# Mutating a minibinder against a FabA/FabZ dehydratase

The target was beta-hydroxyacyl-(acyl-carrier-protein) dehydratase, FabA/FabZ, from Pseudomonadota.

Target sequence: MADFHWIVPNDHPAFAGHFPGKPIVPGVVLLDRAILFAEQLLGQPNLAWQVGNAKFFSPVGPAENLIFALEAKASGSIAFTVRTADRDVASGSLKPPTP

Starting binder sequence: SREYTLEELTSIFPEKDLVEGFFRAVAKDKEIGYRILRPTVIYYKKAKEEGLPLGMSKEDYIKALEILLEAFKDYDSETVKEGRRVLAELNQ

The two are predicted to dock like this:
């Protein structure tokens, strides 16, 4: 189990379109961060990932501190959860390429 | 209206009327926009293989990939190549 921290930038480019007047981090951005941290955990960049179940529970916005908890499983999959200090944000699994 | 449901706020992609504006905005940032291309391609392949909802219409997926691939057409990477392959598949 490893924890990775991400403070949501106030000026993330996604906020112009998601949503006008209400900046919220889209799920695809959370998924990108999860993949980034998974590559950091494995020490291997640019892997050909597969995504397992990805669920998004709670909206998050600028300046929030997000905690990505990643756990490598015996199967080789990586489970991830995303939370703030007080709520669950997202969860899913990632599958690296088989050797 | 300016009100969004929880389902809309927690979706992987924005609503259909916002798709073009969203992808055009992220594509202006070379680092962030390029990074969004990869999970967009990955999620399409997962959803197609498992018969799951795409999170956007087929039409919106085509539009999203056209915007991203035009912005990053000079990149020689597997991500761009996979994106082109998916776009070709969507167009039949």

Every structure and every verdict on binding here came from a computed prediction, not a measurement.

Round 1. The predicted binding outlook for p.Phe22Ile was strongly negative. In the starting binder, Phe22 of helix 2 lay against target Ala14, Gly17, His18, Pro26 and Val28. With isoleucine, no reliable bound arrangement emerged. A smaller, branched side chain probably could not cover this broad patch as the flat ring had.

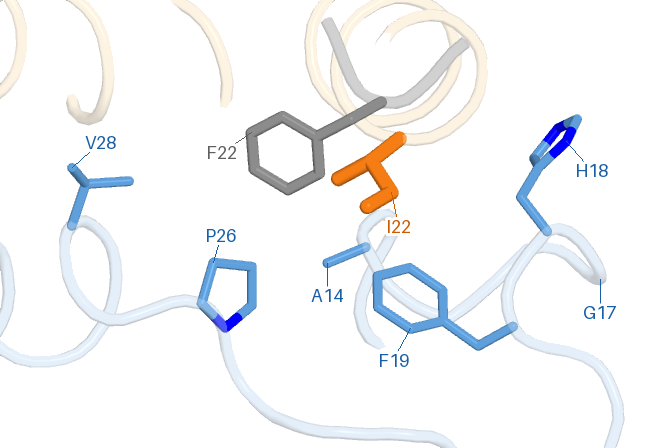
The p.Phe22Ile site, with the old side chain in gray, the new one in orange and target residues, including Ala14, His18, Pro26 and Val28, in blue. In every panel, a dashed line is a polar contact in that particular model; only those that persist from model to model count as bonds in the text.

Round 2. The mutation p.Pro14His yielded a binder expected to grip the target far less firmly than the parent sequence, meaning the best design so far. Pro14, in the binder loop after helix 1, had touched target His18, whereas the histidine variant could not be placed with confidence. Proline restricts the backbone, so its removal may have loosened the loop.

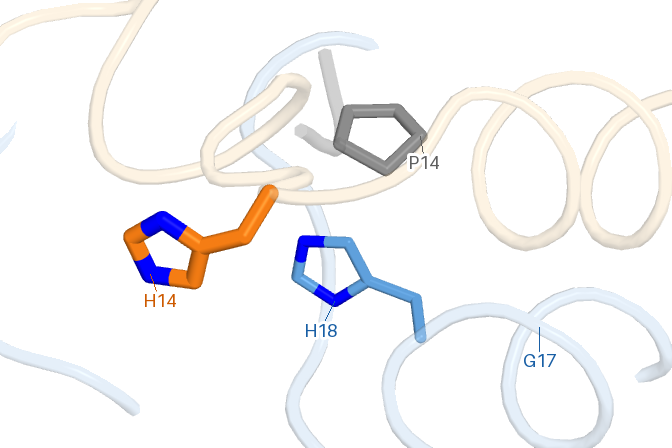
The p.Pro14His variant laid onto the parent pose, beside target Gly17 and His18.

Round 3. With p.Arg38Lys in place, the binder was predicted to fall far short of the parent sequence. Arg38 in helix 3 had formed a salt bridge with target Glu39, but lysine found no lasting partner. The binder shifted, gaining contact with target Gly17 while its Tyr4 and Leu6 came away. Positive charge alone was apparently insufficient without arginine's reach and hydrogen-bonding geometry.

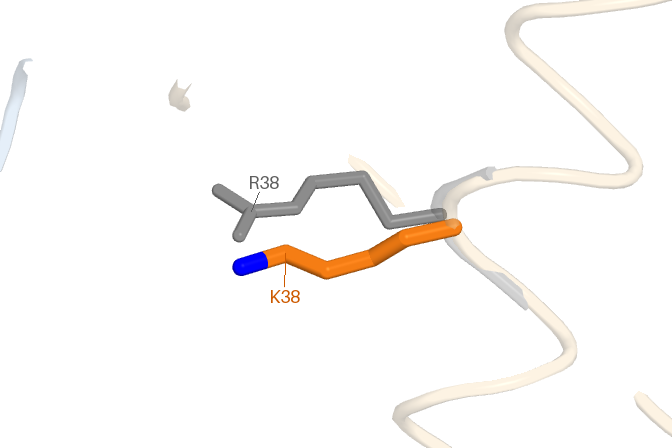
The p.Arg38Lys site, with the parent binder laid onto the new pose.

Round 4. In the p.Glu8Arg+p.Phe13Arg variant, modelled recognition of the target was much poorer than in the parent sequence. Binder Glu8 in helix 1 had only grazed target Phe19, while loop residue Phe13 had rested on target Val28. The variant had no convincing docking position. Putting a charge against valine was a plausible cause, although neither mutation was tested alone.

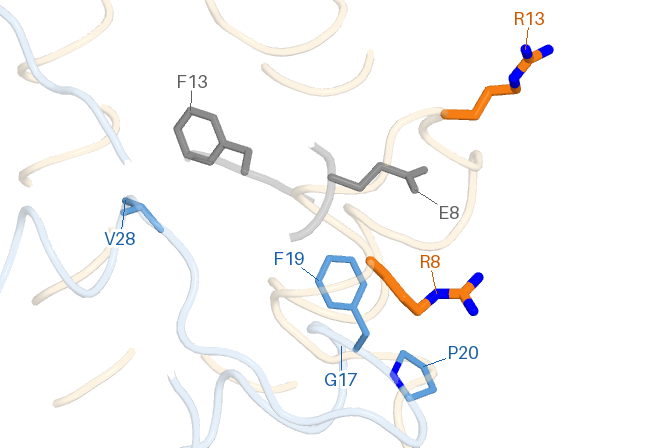
The p.Glu8Arg+p.Phe13Arg variant laid onto the parent pose, near target Gly17, Phe19, Pro20 and Val28.

Round 5. Introduced into the binder, p.Lys46His improved the predicted affinity and was carried forward. Like lysine, histidine at this helix 3 position hydrogen-bonded to the backbone of target Val51 and sat against Val51 and Gly52. These unchanged contacts did not explain the gain, though a shorter, less flexible side chain may have been easier to settle beside the strand.

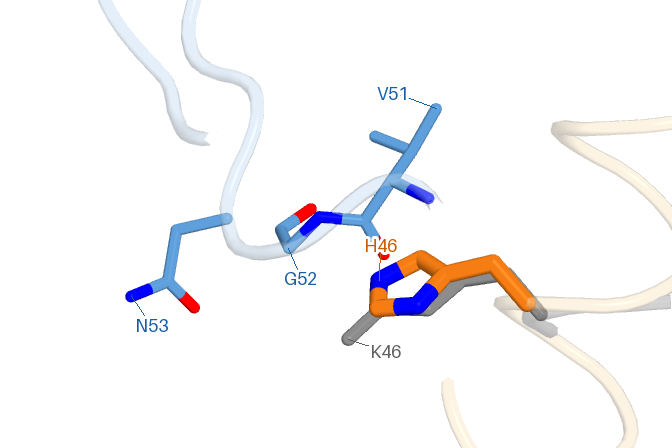
The p.Lys46His site beside target Val51, Gly52 and Asn53.

Round 6. Computed binding by the p.Asp29Trp variant trailed far behind that of the parent sequence. Both side chains, in the loop leading to binder helix 3, touched target Pro13, while binder Phe22 lost its contact with target Gly17. So small a difference hardly explained the drop. The loop may have favored a small, charged residue.

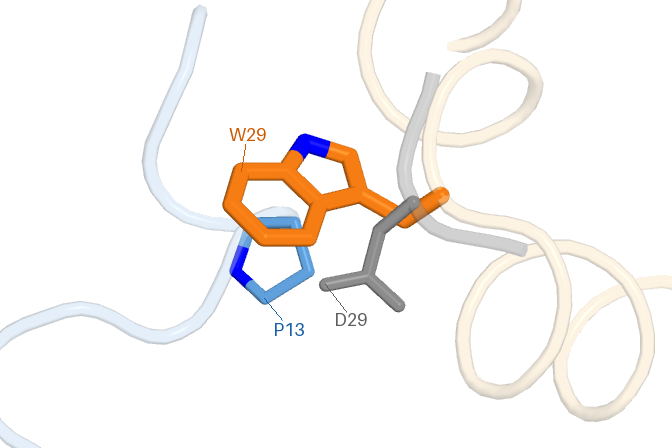
The p.Asp29Trp site next to target Pro13.

Round 7. For p.Tyr4Leu, the predicted binding outlook was negative relative to the parent sequence. Tyr4, near the binder's amino terminus, had leaned on target Phe19 and Lys22. Leucine kept Phe19 but missed Lys22, suggesting that the longer aromatic side chain spanned this target loop better.

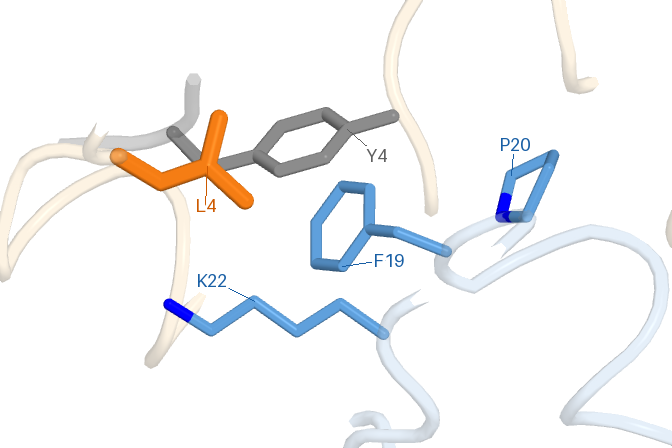
The p.Tyr4Leu site with target Phe19, Pro20 and Lys22.

Round 8. The pair p.Thr10Phe+p.Leu18Met produced a binder predicted to hold the target much more weakly than the parent sequence did. Thr10 in helix 1 had nestled along target Phe56 through Pro59, and binder loop residue Leu18 had met target Phe19. No trustworthy complex was obtained for the variant. Phenylalanine may have crowded the threonine site, but methionine could also have contributed.

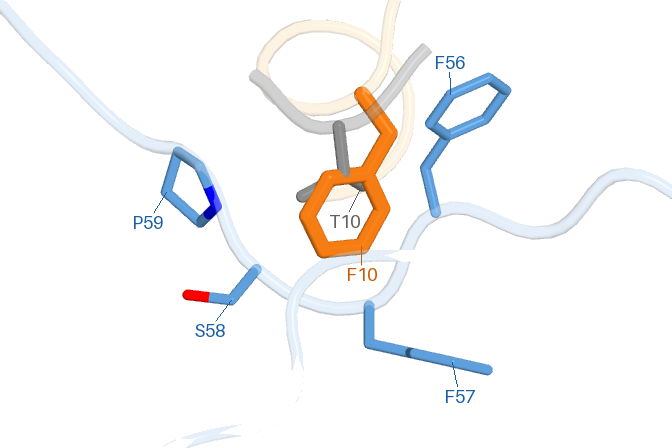
The p.Thr10Phe site against target Phe56, Phe57, Ser58 and Pro59.

Round 9. Carrying p.Phe13Met+p.Phe22Arg, the binder greatly underperformed the parent sequence in the prediction. Its Phe13 had covered target Val28, and its Phe22 had covered target Ala14, Gly17, His18 and Pro26. Without these rings, its placement became uncertain. Losing Phe22 might have been enough, as in round 1, but the two effects could not be separated.

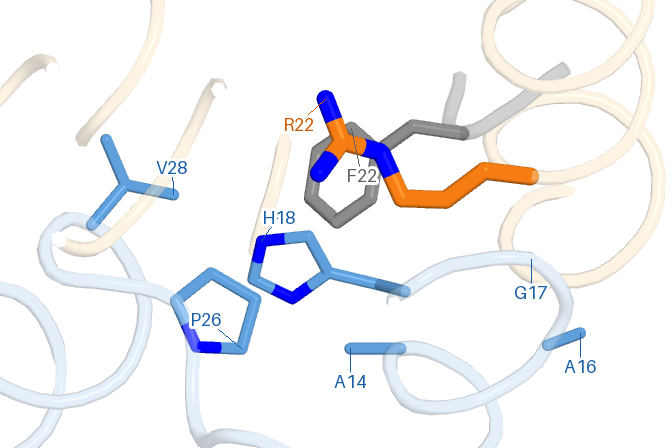
The p.Phe22Arg site among target residues including Ala14, His18, Pro26 and Val28.

Round 10. In the p.Ile12Trp variant, predicted recognition was poorer than in the parent sequence. Binder loop residue Ile12 had fitted against target Gly27, Val28 and Phe56. Tryptophan kept the backbone hydrogen bond to Val28 but traded packing on that residue for target Leu31, Ala54 and Lys55. Its wider reach apparently did not compensate for losing isoleucine's close fit.

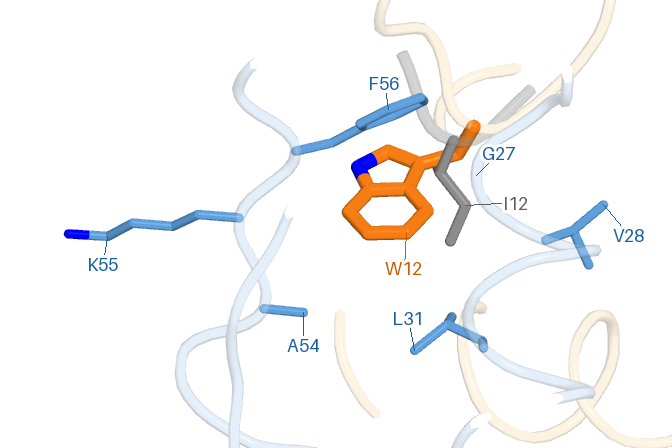
The p.Ile12Trp site with target Gly27, Val28, Leu31, Ala54, Lys55 and Phe56.

Round 11. Introducing p.Pro39Thr raised the computed affinity, and this variant became the parent sequence. Threonine kept proline's contacts with target Val28, Leu31 and Asp32 and added a hydrogen bond to Asp32, although binder Ile42 lost touch with target Val51. The new bond probably helped, and removing a proline from within helix 3 may also have eased strain.

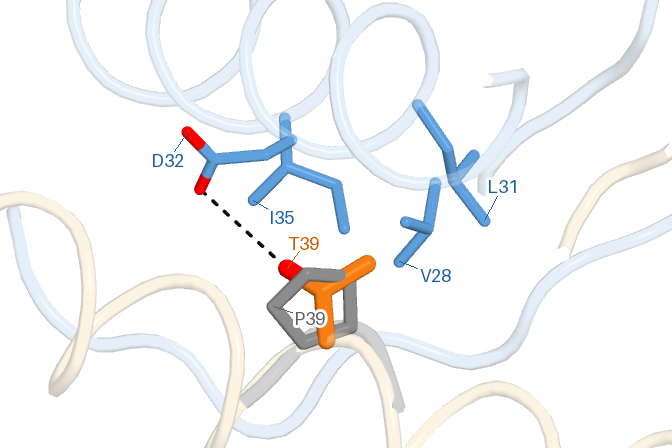
The p.Pro39Thr site facing target Val28, Leu31, Asp32 and Ile35.

Round 12. Predicted binding by the p.Ile12Pro variant lagged behind that of the parent sequence. Proline preserved the backbone hydrogen bond with target Val28 but gave up the packing against Gly27, Val28 and Phe56. Binder Phe22 also left target Val28, and binder Thr39 lost its bond to target Asp32. Together with round 10, this suggested that side-chain shape mattered even when the backbone bond survived.

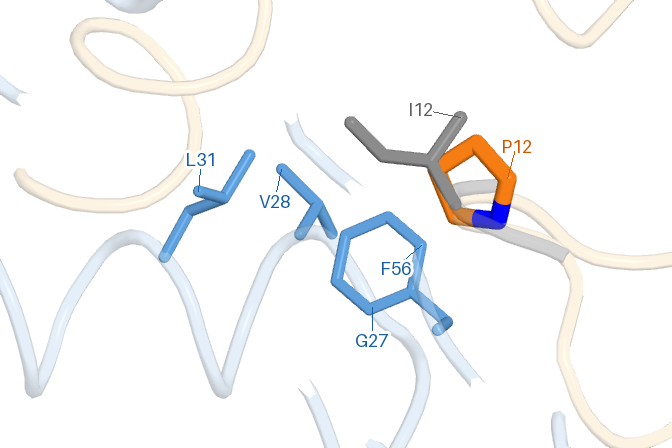
The p.Ile12Pro site near target Gly27, Val28, Leu31 and Phe56.

Round 13. The modelled binding outlook for p.Phe22Val was far worse than for the parent sequence. The binder's ring had contacted target Ala14, His18, Pro26 and Val28, and valine left no dependable pose to inspect. As with isoleucine, hydrophobic character seemed a poor substitute for a broad aromatic face.

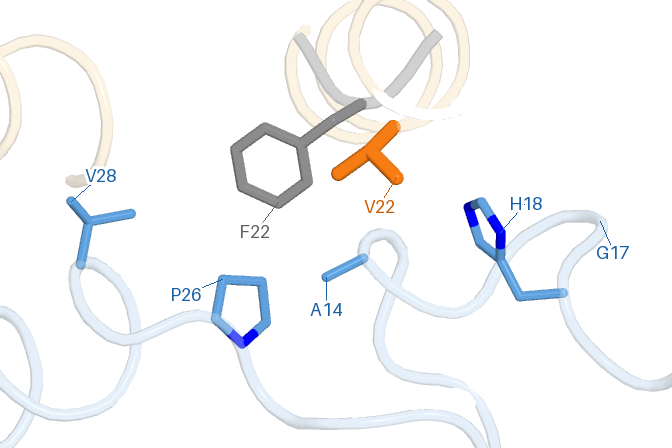
The p.Phe22Val site with target Ala14, Gly17, His18, Pro26 and Val28.

Round 14. Combining p.Thr10Met+p.Phe13Trp gave a binder expected to grip far less firmly than the parent sequence. Methionine retained target Phe56, Ser58 and Pro59 and added Phe57, while tryptophan stayed on target Val28. Elsewhere, binder Glu49 gained a hydrogen bond to target Gln50, but binder Arg35 left target Leu36 and binder Thr39 lost its bond to target Asp32. Either larger side chain could have nudged helix 3 out of position.

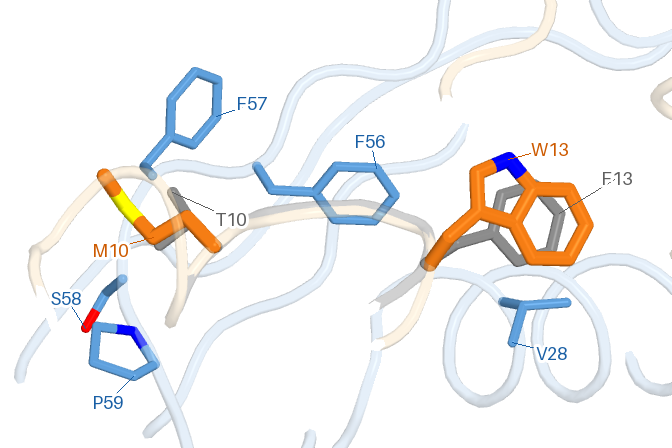
The p.Thr10Met+p.Phe13Trp sites with target Val28 and Phe56 through Pro59.

Round 15. With p.Asp29Leu in place, the binder was predicted to perform far below the parent sequence. Leucine still touched target Pro13, and new contacts appeared, including binder Phe22 with target Val29. However, binder Tyr4 and Leu9 both lost target Phe19, and Tyr4 also lost target Lys22. Both hydrophobic replacements for Asp29 had now fared poorly, hinting that aspartate helped set the binder's shape or orientation.

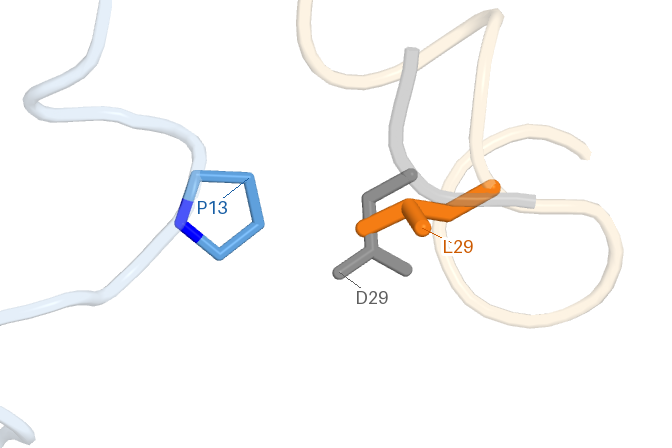
The p.Asp29Leu site beside target Pro13.

Round 16. In the p.His46Ser variant, computed recognition improved over the parent sequence, and serine was kept. It preserved the hydrogen bond to the backbone of target Val51, while its packing moved from Val51 and Gly52 to Gln50 and Val51. Binder Arg38 newly touched target Asn46 and bonded to the backbone of target Leu47, and binder Ile42 reached target Ile35. The smaller residue may have let helix 3 settle more snugly.

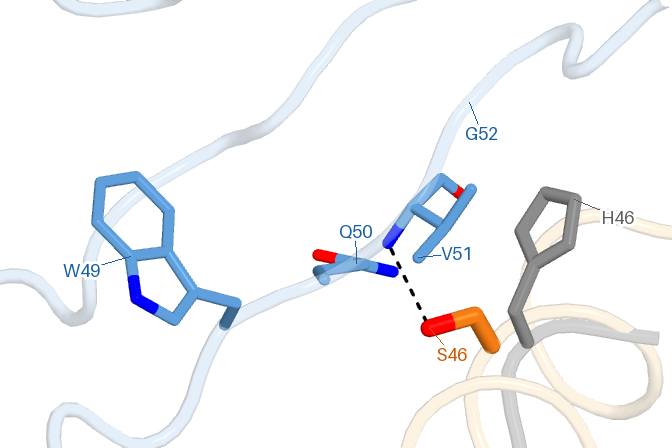
The p.His46Ser site along target Trp49, Gln50, Val51 and Gly52.

Round 17. Introduced together, p.Glu15Pro+p.Glu50Tyr improved the predicted affinity, and both were carried forward. Binder loop residue Glu15 had lacked a consistent partner, whereas proline met target Phe19. In helix 3, Tyr50 kept glutamate's packing and hydrogen bond with target Gln50 but gave up a salt bridge to target Lys95. Binder Leu52 gained target Val51 and Asn53, while losses included binder Pro14's contact with target His18. Loop stiffening or better packing might have helped, but neither mutation could be credited alone.

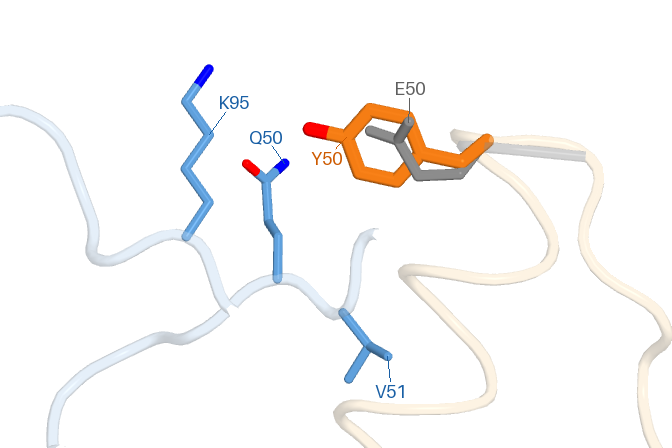
The p.Glu50Tyr site with target Gln50, Val51 and Lys95.

Round 18. Modelled binding by the p.Leu52His variant resembled that of the parent sequence, so leucine stayed. In the loop after binder helix 3, Leu52 had lain across target Val51, Gly52 and Asn53. Histidine exchanged this packing for a hydrogen bond to the Val51 backbone, apparently an even trade.

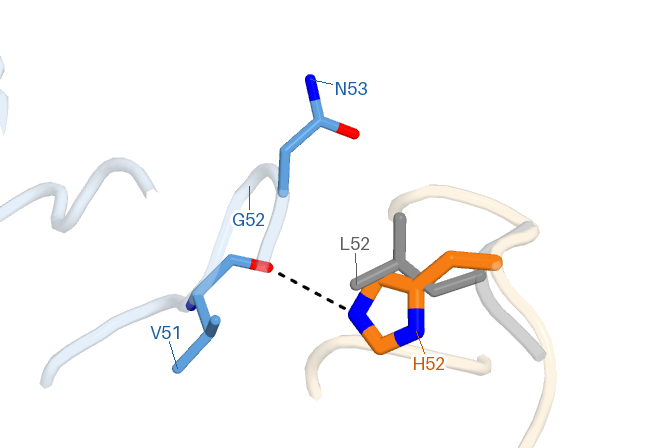
The p.Leu52His site beside target Val51, Gly52 and Asn53.

The best design overall came from round 17. It differed from the start by p.Glu15Pro+p.Pro39Thr+p.Lys46Ser+p.Glu50Tyr and was predicted to bind far better, with a confidently modelled interface.

Final binder sequence: SREYTLEELTSIFPPKDLVEGFFRAVAKDKEIGYRILRTTVIYYKSAKEYGLPLGMSKEDYIKALEILLEAFKDYDSETVKEGRRVLAELNQ

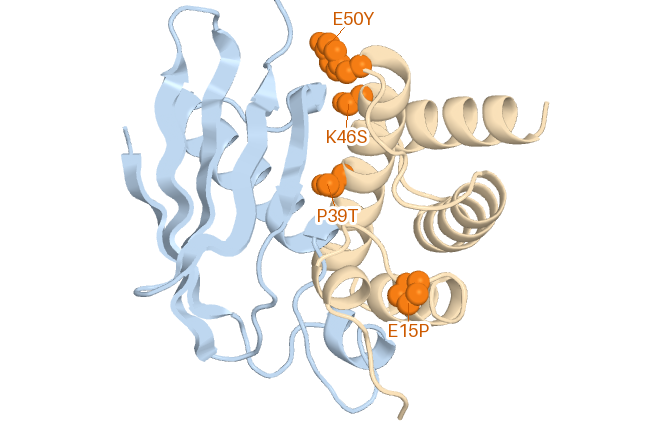
The whole final complex, with the target in pale blue, the binder in pale orange and the side chains that differ from the start as orange spheres.

Against this target, the predictions favored closely fitted nonpolar side chains around target Val28. Binder position 22 needed the broad ring of phenylalanine, and position 12 preferred isoleucine to either tryptophan or proline. Binder Thr10 and Phe13 also looked worth keeping, although they were changed only in paired mutations. Near target Phe19, the preferred binder had an aromatic Tyr4 and a loop containing Pro14, which probably mattered more for its shape than for its dispensable contact with target His18.

Along binder helix 3, the predictions favored well-placed polar groups: arginine at 38 to reach target Glu39, threonine at 39 to bond with target Asp32, and a small serine at 46 against the backbone of target Val51. Binder Pro15 and Tyr50 were favored as a pair, while position 52 accepted leucine or histidine. The changes to avoid were small branched residues at 22, hydrophobic replacements for Asp29, lysine at 38, histidine at 14, and extra bulk in the stretch from 10 to 13, where touching more of the target did not bring better predicted binding.